Q: How can a nanobody cover a patch where greasy helical side chains lie among charged groups and exposed backbone, all needing partners once water is displaced? The target is a phage tail assembly protein from Pseudomonadota, possibly one domain of it.

Target: MKEKQTTDGADLATNQPITLDVPIVRGTTQITEVTINKPNSGALRGTRLQALIETDVDSLIRVLPRITTPNLTAAEVANLDPADLYQLSQAVAIFFLPNSVRSDFLNS

Starting nanobody: QVQLVESGGGLVQAGGSLRLSCAASGSGSYFIFRGWYRQAPGKQRELVAAILAAGLKFYGDFVKGRFTISRGNAKNTVYLQMNSLSVEDTAVYYCAAVVVDDDDRITQYWGQGTQVTVSS

Backbone model:
């Protein structure tokens, strides 16, 4: 099966699972996909939106555990492959776009 | 406050190319999104291409690999390279941006538009 690396923001805007380039190992199992859930204000506590949209690593280590399915640990986020961290950060940033802009991605 | 200025529109023969530019002015702005929309007479405005803060790109389905969005080295300008143009690409092209300011306010801005006309 050909695994397709997504650069299509429509997948991120529809809250689809994100396939990791480097799976996270948990004992005898692996996390190969992560979903970013829409953050509420509590999940954003202690962070700046500017830092999240600029892919600030410290901010992502704080926020991603609160909004991922499965919930990642801070240590797991800190050890993500850079390409995977980047992709997850983009999924977070999409939730900050106005509804009209997000719907444009879905209708494109 | 952000101001967006488009340039690069004009008349081109079918099969030709154009490069649109959008220069942004304004201090302390963090762009979540910058993109290009187009509107032909009697049609709804539609997304052509967009680029997010960290570089993820989006294209409308009608683009079919013909257009490329990119950022300038200085990050205050985005470009739309338009290749293999056809008459159906004739429209006013608008630059749009979504920004976050120092107070975490999110604001959307539009340019005034630049005409692209493709002759057969």
């Amino acid at each position: 099966m050909k695994e397709k690396q997504t650069t299509d923001g429509a997948d991120l805007a529809t809250n689809q699972p994100i396939t990791l380039d480097v799976p996270i190992v948990r004992g005898t199992t692996q996390i190969t996909e992560v979903t970013i859930n829409k953050p509420n204000s509590g999940a954003l506590r202690g962070t700046r939106l500017q830092a999240l949209i600029e892919t600030d690593v410290d901010s992502l280590i704080r926020v991603l555990p609160r909004i991922t399915t499965p919930n990642l640990t801070a240590a797991e986020v800190a050890n993500l492959d850079p390409a995977d961290l980047y992709q997850l950060s983009q999924a977070v940033a999409i939730f900050f776009l106005p509804n009209s802009v997000r719907s444009d991605f879905l209708n494109s | 406050q952000v101001q967006l200025v488009e340039s690069g529109g004009g008349l081109v023969q079918a099969g030709g190319s154009l490069r649109l530019s959008c220069a942004a002015s304004g201090s302390g702005s963090y762009f979540i999104f910058r993109g290009w929309y187009r509107q032909a007479p009697g049609k709804q405005r539609e997304l052509v291409a967009a680029i997010l803060a960290a570089g993820l790109k989006f294209y409308g389905d009608f683009v079919k690999g013909r257009f490329t969005i990119s950022r300038g080295n200085a990050k205050n300008t985005v470009y739309l390279q338009m290749n293999s143009l056809s008459v159906e690409d004739t429209a006013v092209y608008y630059c749009a941006a979504v920004v976050v300011d120092d107070d975490d306010r999110i604001t959307q801005y539009w340019g005034q538009g630049t005409q692209v006309t493709v002759s057969s």

A: It has to match both shape and polarity. None of these binders has been made or assayed, so every structure and outcome is a prediction. Numbering runs sequentially along each chain, without an antibody scheme.

Q: What does the binder substitution Ala54→Gln do in CDR2?

A: Predicted affinity is about the same, so alanine stays. Glutamine gains a hydrogen bond to the backbone of target Ile53 but gives up contact with target Gln90, and binder Leu56 loses its backbone bond to target Tyr86. These changes may cancel.

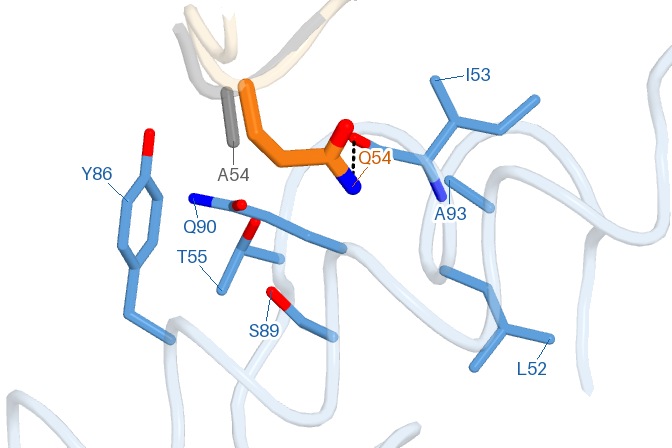
Ala54→Gln near target Ile53, Tyr86 and Gln90, with the old side chain gray, the new one orange and target residues blue. In every panel, a dashed line is a polar contact in that particular model; a bond that most other predictions lack is treated as absent in the text.

Q: And Tyr30→Val, in CDR1?

A: The modelled interface improves, making this the running best. Valine keeps tyrosine's contacts with target Gln50 and Glu54 and adds Ile53, which binder Val100 releases. The backbones of binder Gly28 and Val100 now hydrogen-bond to target Gln50, perhaps because the smaller residue lets the loops settle closer.

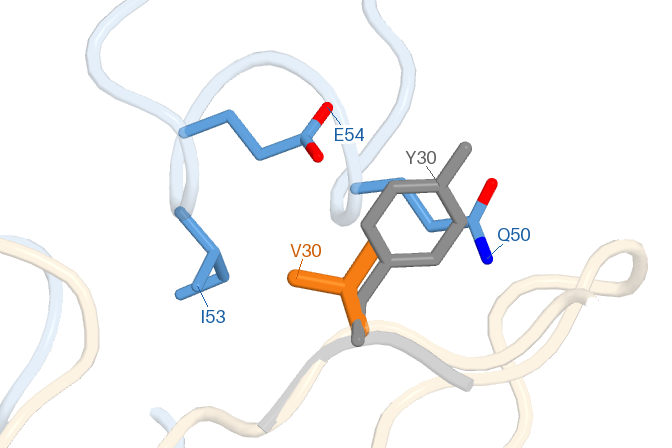
Tyr30→Val beside target Gln50, Ile53 and Glu54.

Q: What about Val98→Leu with Ile106→Val, in CDR3?

A: The pair is computed to be neutral and is set aside. Leucine touches target Leu97 and Pro98 as valine does, while the shortened residue 106 leaves target Phe96 and only grazes Leu49.

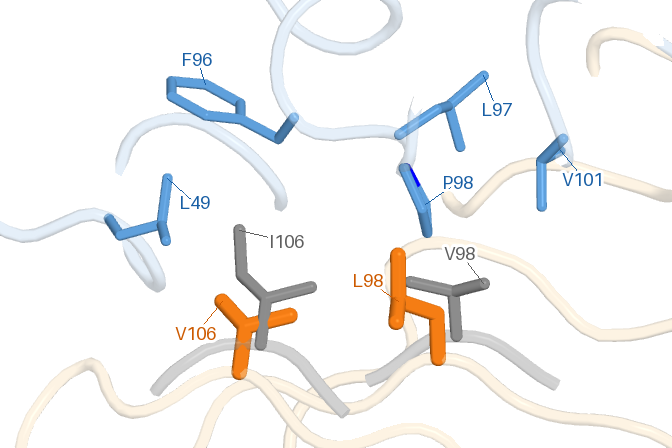
Val98→Leu and Ile106→Val with target Leu49, Phe96, Leu97 and Pro98.

Q: How does Phe33→Leu in CDR1 fare alongside Asp104→Glu in CDR3?

A: Predicted affinity is higher, and both are carried forward. Leucine retains target Leu97 and Phe105 but loses Val101. Glutamate preserves the salt bridge to target Arg48 and the hydrogen bond to the Leu49 backbone, and also reaches the Gln50 backbone. This step alone cannot divide the credit.

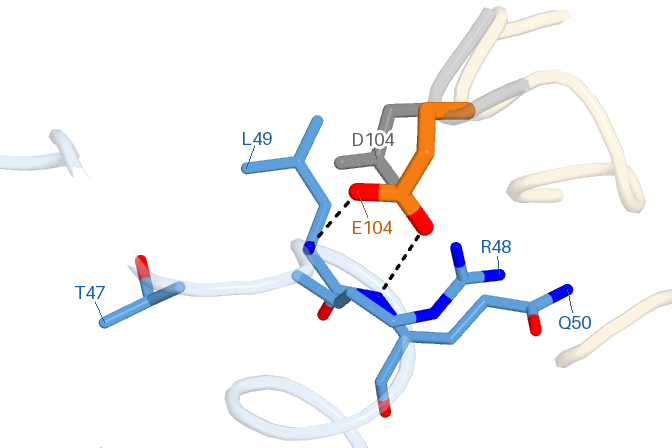
Asp104→Glu beside target Arg48, Leu49 and Gln50.

Q: What happens with Glu104→Asp alone?

A: The modelled interface is comparable, and Glu104 stays. Aspartate loses the bond to the target Gln50 backbone but still pairs with Arg48. This suggests that binder Leu33 supplies much of the previous gain.

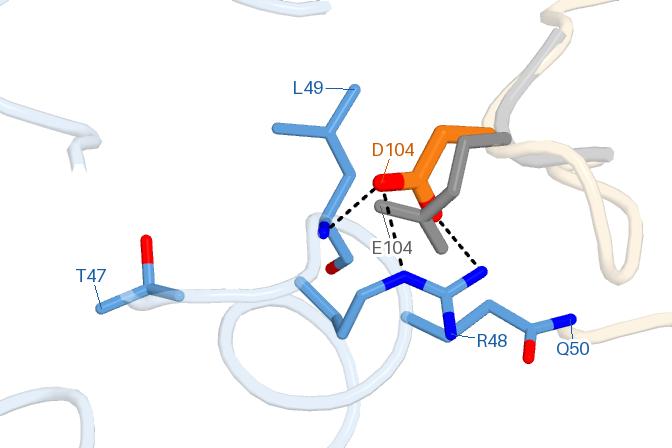
Glu104→Asp beside target Arg48, Leu49 and Gln50.

Q: And Ala54→Ser together with Glu104→Asp?

A: The combination is computed to be unfavorable and is dropped. Residue 54 loses its packing and backbone bond with target Tyr86, and binder Leu56 leaves target Asp8, Gly9 and Leu12. Since aspartate alone is neutral, serine is the likelier cause, though the tolerated glutamine argues against blaming polarity alone.

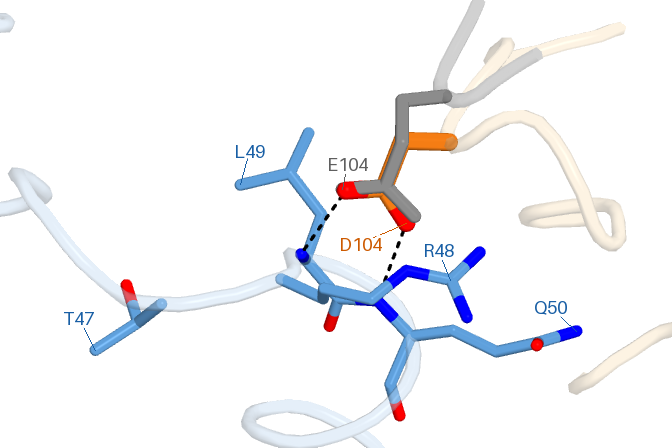
Glu104→Asp with target Thr47 through Gln50.

Q: What comes of Ser29→Thr in CDR1 with Leu56→Gln in CDR2?

A: Predicted affinity hardly moves, so neither is kept. Either residue at 29 only brushes target Gln50. Glutamine trades leucine's packing against target Asp8, Gly9 and Leu12 for a hydrogen bond to the Thr7 backbone, apparently an even exchange.

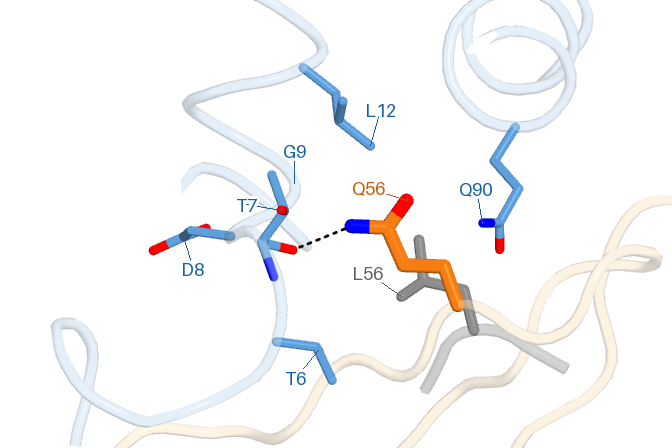
Leu56→Gln among target Thr7, Asp8, Gly9, Leu12 and Gln90.

Q: Does branching matter, as in Leu33→Ile?

A: The substitution is computed to be neutral, and leucine remains. Both isomers rest against target Leu97 and Phe105, so this hydrophobic spot seems to accept either shape.

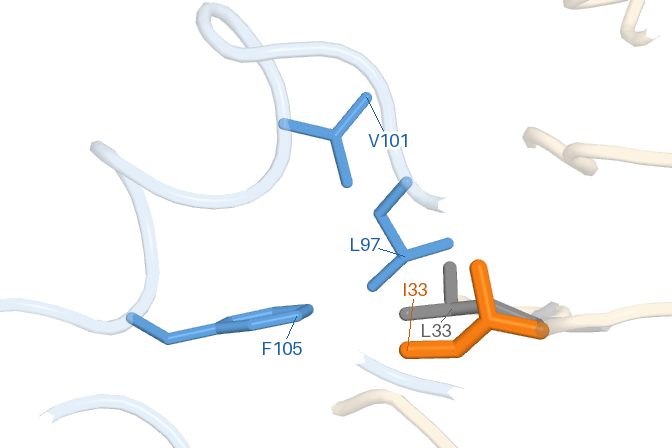
Leu33→Ile with target Leu97, Val101 and Phe105.

Q: What about Ser29→Val in CDR1 with Asp102→Glu in CDR3?

A: The modelled interface improves, and both join the running best. Where aspartate only skims target Arg48 and Gln50, Glu102 hydrogen-bonds to Arg48 through its own backbone. Residue 29 still has little contact, while binder Phe58 picks up target Ile94. A shift in loop seating could be responsible, but neither substitution is isolated.

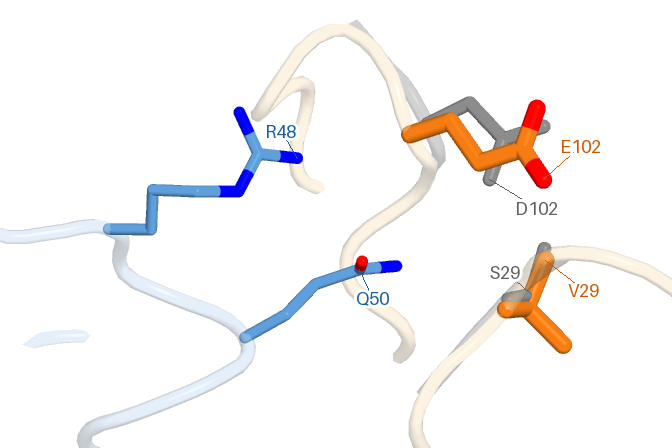
Asp102→Glu and Ser29→Val near target Arg48 and Gln50.

Q: And Val100→Ser, in CDR3?

A: Predicted affinity is lower, so valine stays. Serine keeps the backbone bond to target Gln50 but loses the packing against Leu49 and Gln50, and binder Gly28 loses its bond to that glutamine. Valine's methyl groups probably help hold this region together.

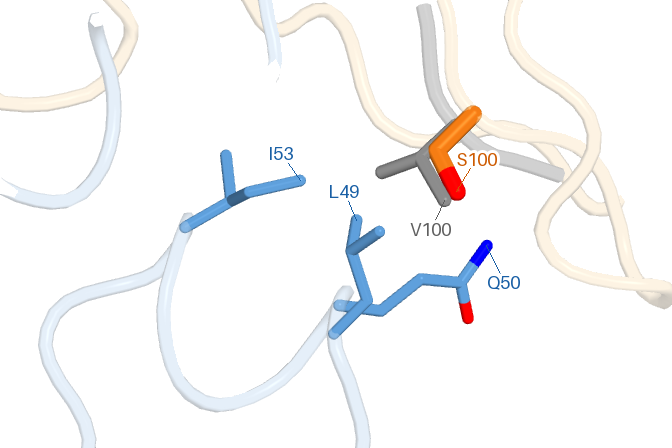
Val100→Ser beside target Leu49, Gln50 and Ile53.

Q: What does Phe58→Arg do in CDR2?

A: It is computed to be favorable and is carried forward. Arginine keeps target Phe105 and exchanges Gly9 and Ile94 for Ala10. Binder Leu52 and Leu56 now meet target Phe105 as binder Leu47 leaves it, and binder Leu33 reaches target Val101. No salt bridge appears, so the benefit may come from repacking.

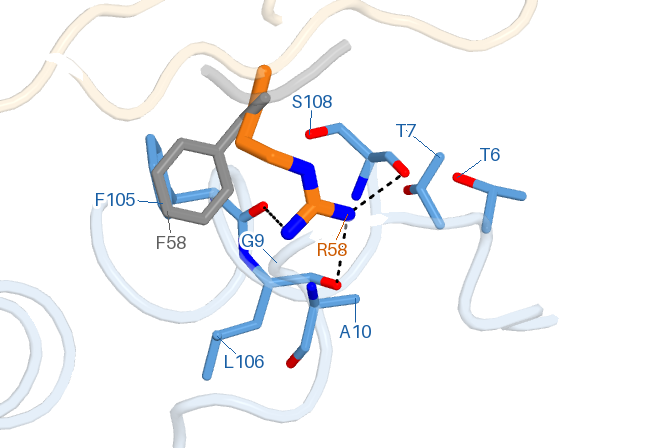
Phe58→Arg near target Gly9, Ala10 and Phe105.

Q: How does Glu104→Asp fare on this running best?

A: Predicted affinity is essentially unchanged, and glutamate is retained. Aspartate loses the salt bridge to target Arg48 here, yet still touches Leu49 and bonds to its backbone. The bridge itself therefore looks dispensable.

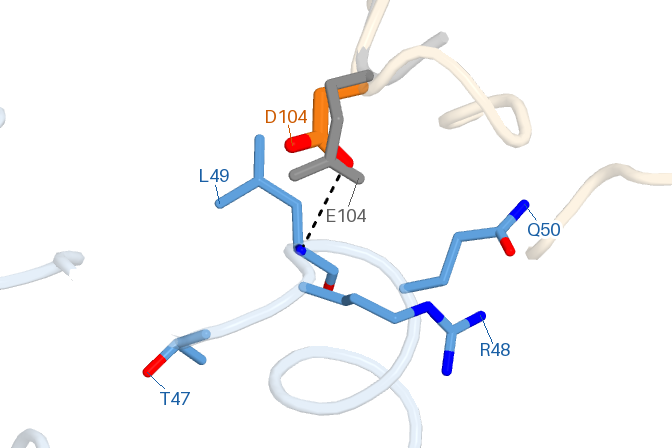
Glu104→Asp near target Arg48 and Leu49.

Q: And reversing the charge, with Glu104→Lys?

A: The modelled interface deteriorates sharply, and lysine is rejected. It finds no lasting contact, forfeiting those with target Arg48 and Leu49. Farther off, binder Gly28, Val30 and Ala54 lose contacts too. Repulsion from the arginine is plausible, and lysine's amine cannot accept a backbone hydrogen bond as either acid can.

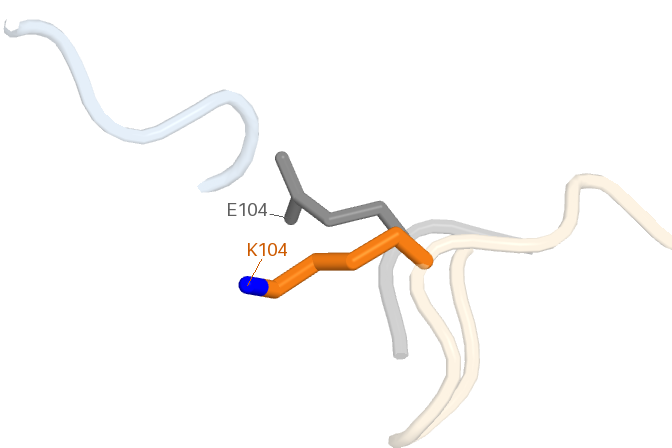
Glu104→Lys, with the old binder laid onto the new pose and no target residue near enough to draw.

Q: What about Gly28→Gln with Val30→Ser, in CDR1?

A: Predicted affinity is lower, and neither is kept. Residue 28 loses its backbone bond to target Gln50, as does binder Asp101. Serine hydrogen-bonds to target Glu54 but no longer packs against it or Ile53. The cost could lie in losing glycine's flexibility, valine's nonpolar surface, or both.

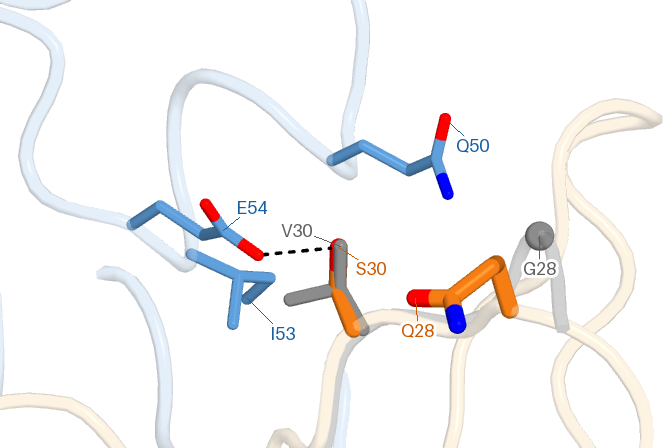
Val30→Ser and Gly28→Gln beside target Gln50, Ile53 and Glu54.

Q: And Ile32→Met in CDR1 with Leu56→His in CDR2?

A: This step is computed to be strongly unfavorable, so the running best stands. Methionine keeps target Ile53 and Leu97 and adds Phe96. Histidine loses target Phe105, and the backbone bonds from binder residues 55 and 56 to target Gln90 disappear. The losses point toward histidine, but methionine cannot be cleared.

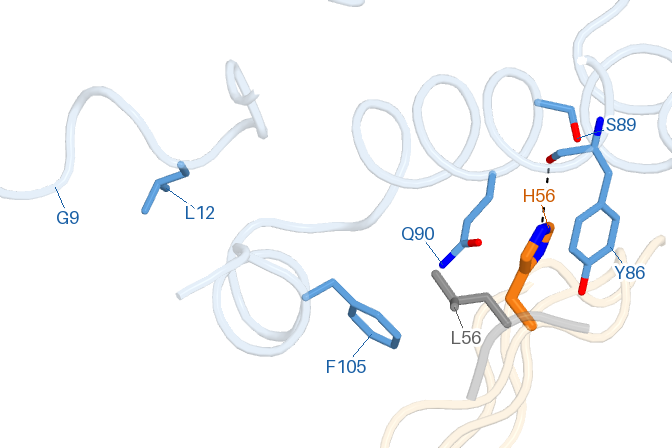
Leu56→His near target Gln90 and Phe105.

Q: What does Arg34→Met in CDR1 do with Glu104→Asp?

A: Predicted affinity stays about level, and the pair is not adopted. Neither residue at 34 holds a target contact. Aspartate again gives up target Arg48 while keeping Leu49. Binder Gly55 and Glu102 also lose backbone bonds, so the contacts do not explain the tolerance.

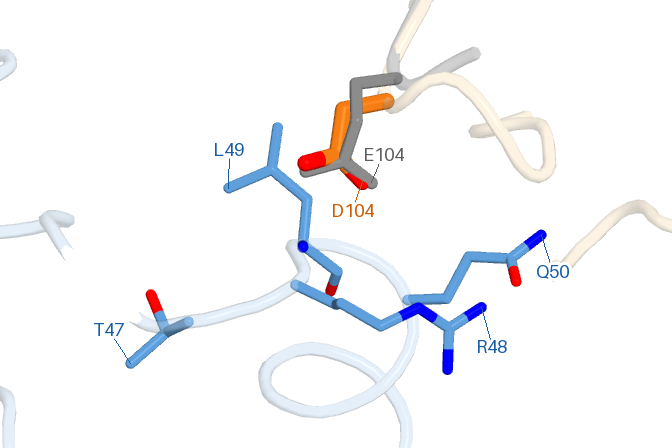
Glu104→Asp alongside target Arg48, Leu49 and Gln50.

Q: Which design is best overall?

A: The one carrying Val29, Val30, Leu33, Arg58, Glu102 and Glu104. Its predicted affinity is far higher than the starting design's, and its interface is modelled with confidence.

Its sequence: QVQLVESGGGLVQAGGSLRLSCAASGSGVVFILRGWYRQAPGKQRELVAAILAAGLKRYGDFVKGRFTISRGNAKNTVYLQMNSLSVEDTAVYYCAAVVVDEDERITQYWGQGTQVTVSS

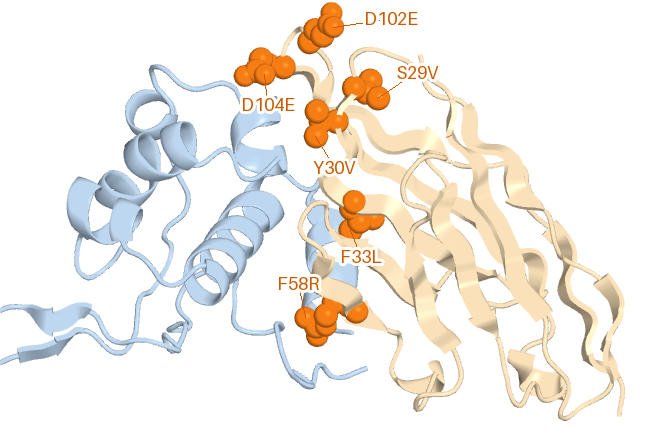
The whole final complex, target pale blue and binder pale orange, with side chains that differ from the start as orange spheres.

Q: What does this target want from a binder?

A: The predictions favor aliphatic side chains over the target's helices: binder Val30 and Ile32 on target Ile53, binder Leu33 and Val98 on target Leu97, and binder Val100 on target Leu49. Around target Phe105, they favor binder Leu52 and Leu56 accompanied by arginine at 58.

Much of the polar matching falls to the binder's backbone, with residues 28, 100 and 101 bonding to target Gln50, residues 55 and 56 to target Gln90, and residue 102 to target Arg48. Binder position 104 suits an acid of either length.

The predictions disfavor lysine at 104 and serine at 100. They also warn against Gln28 with Ser30, Met32 with His56, and probably serine at 54, all of which come with lost packing and lost backbone hydrogen bonds.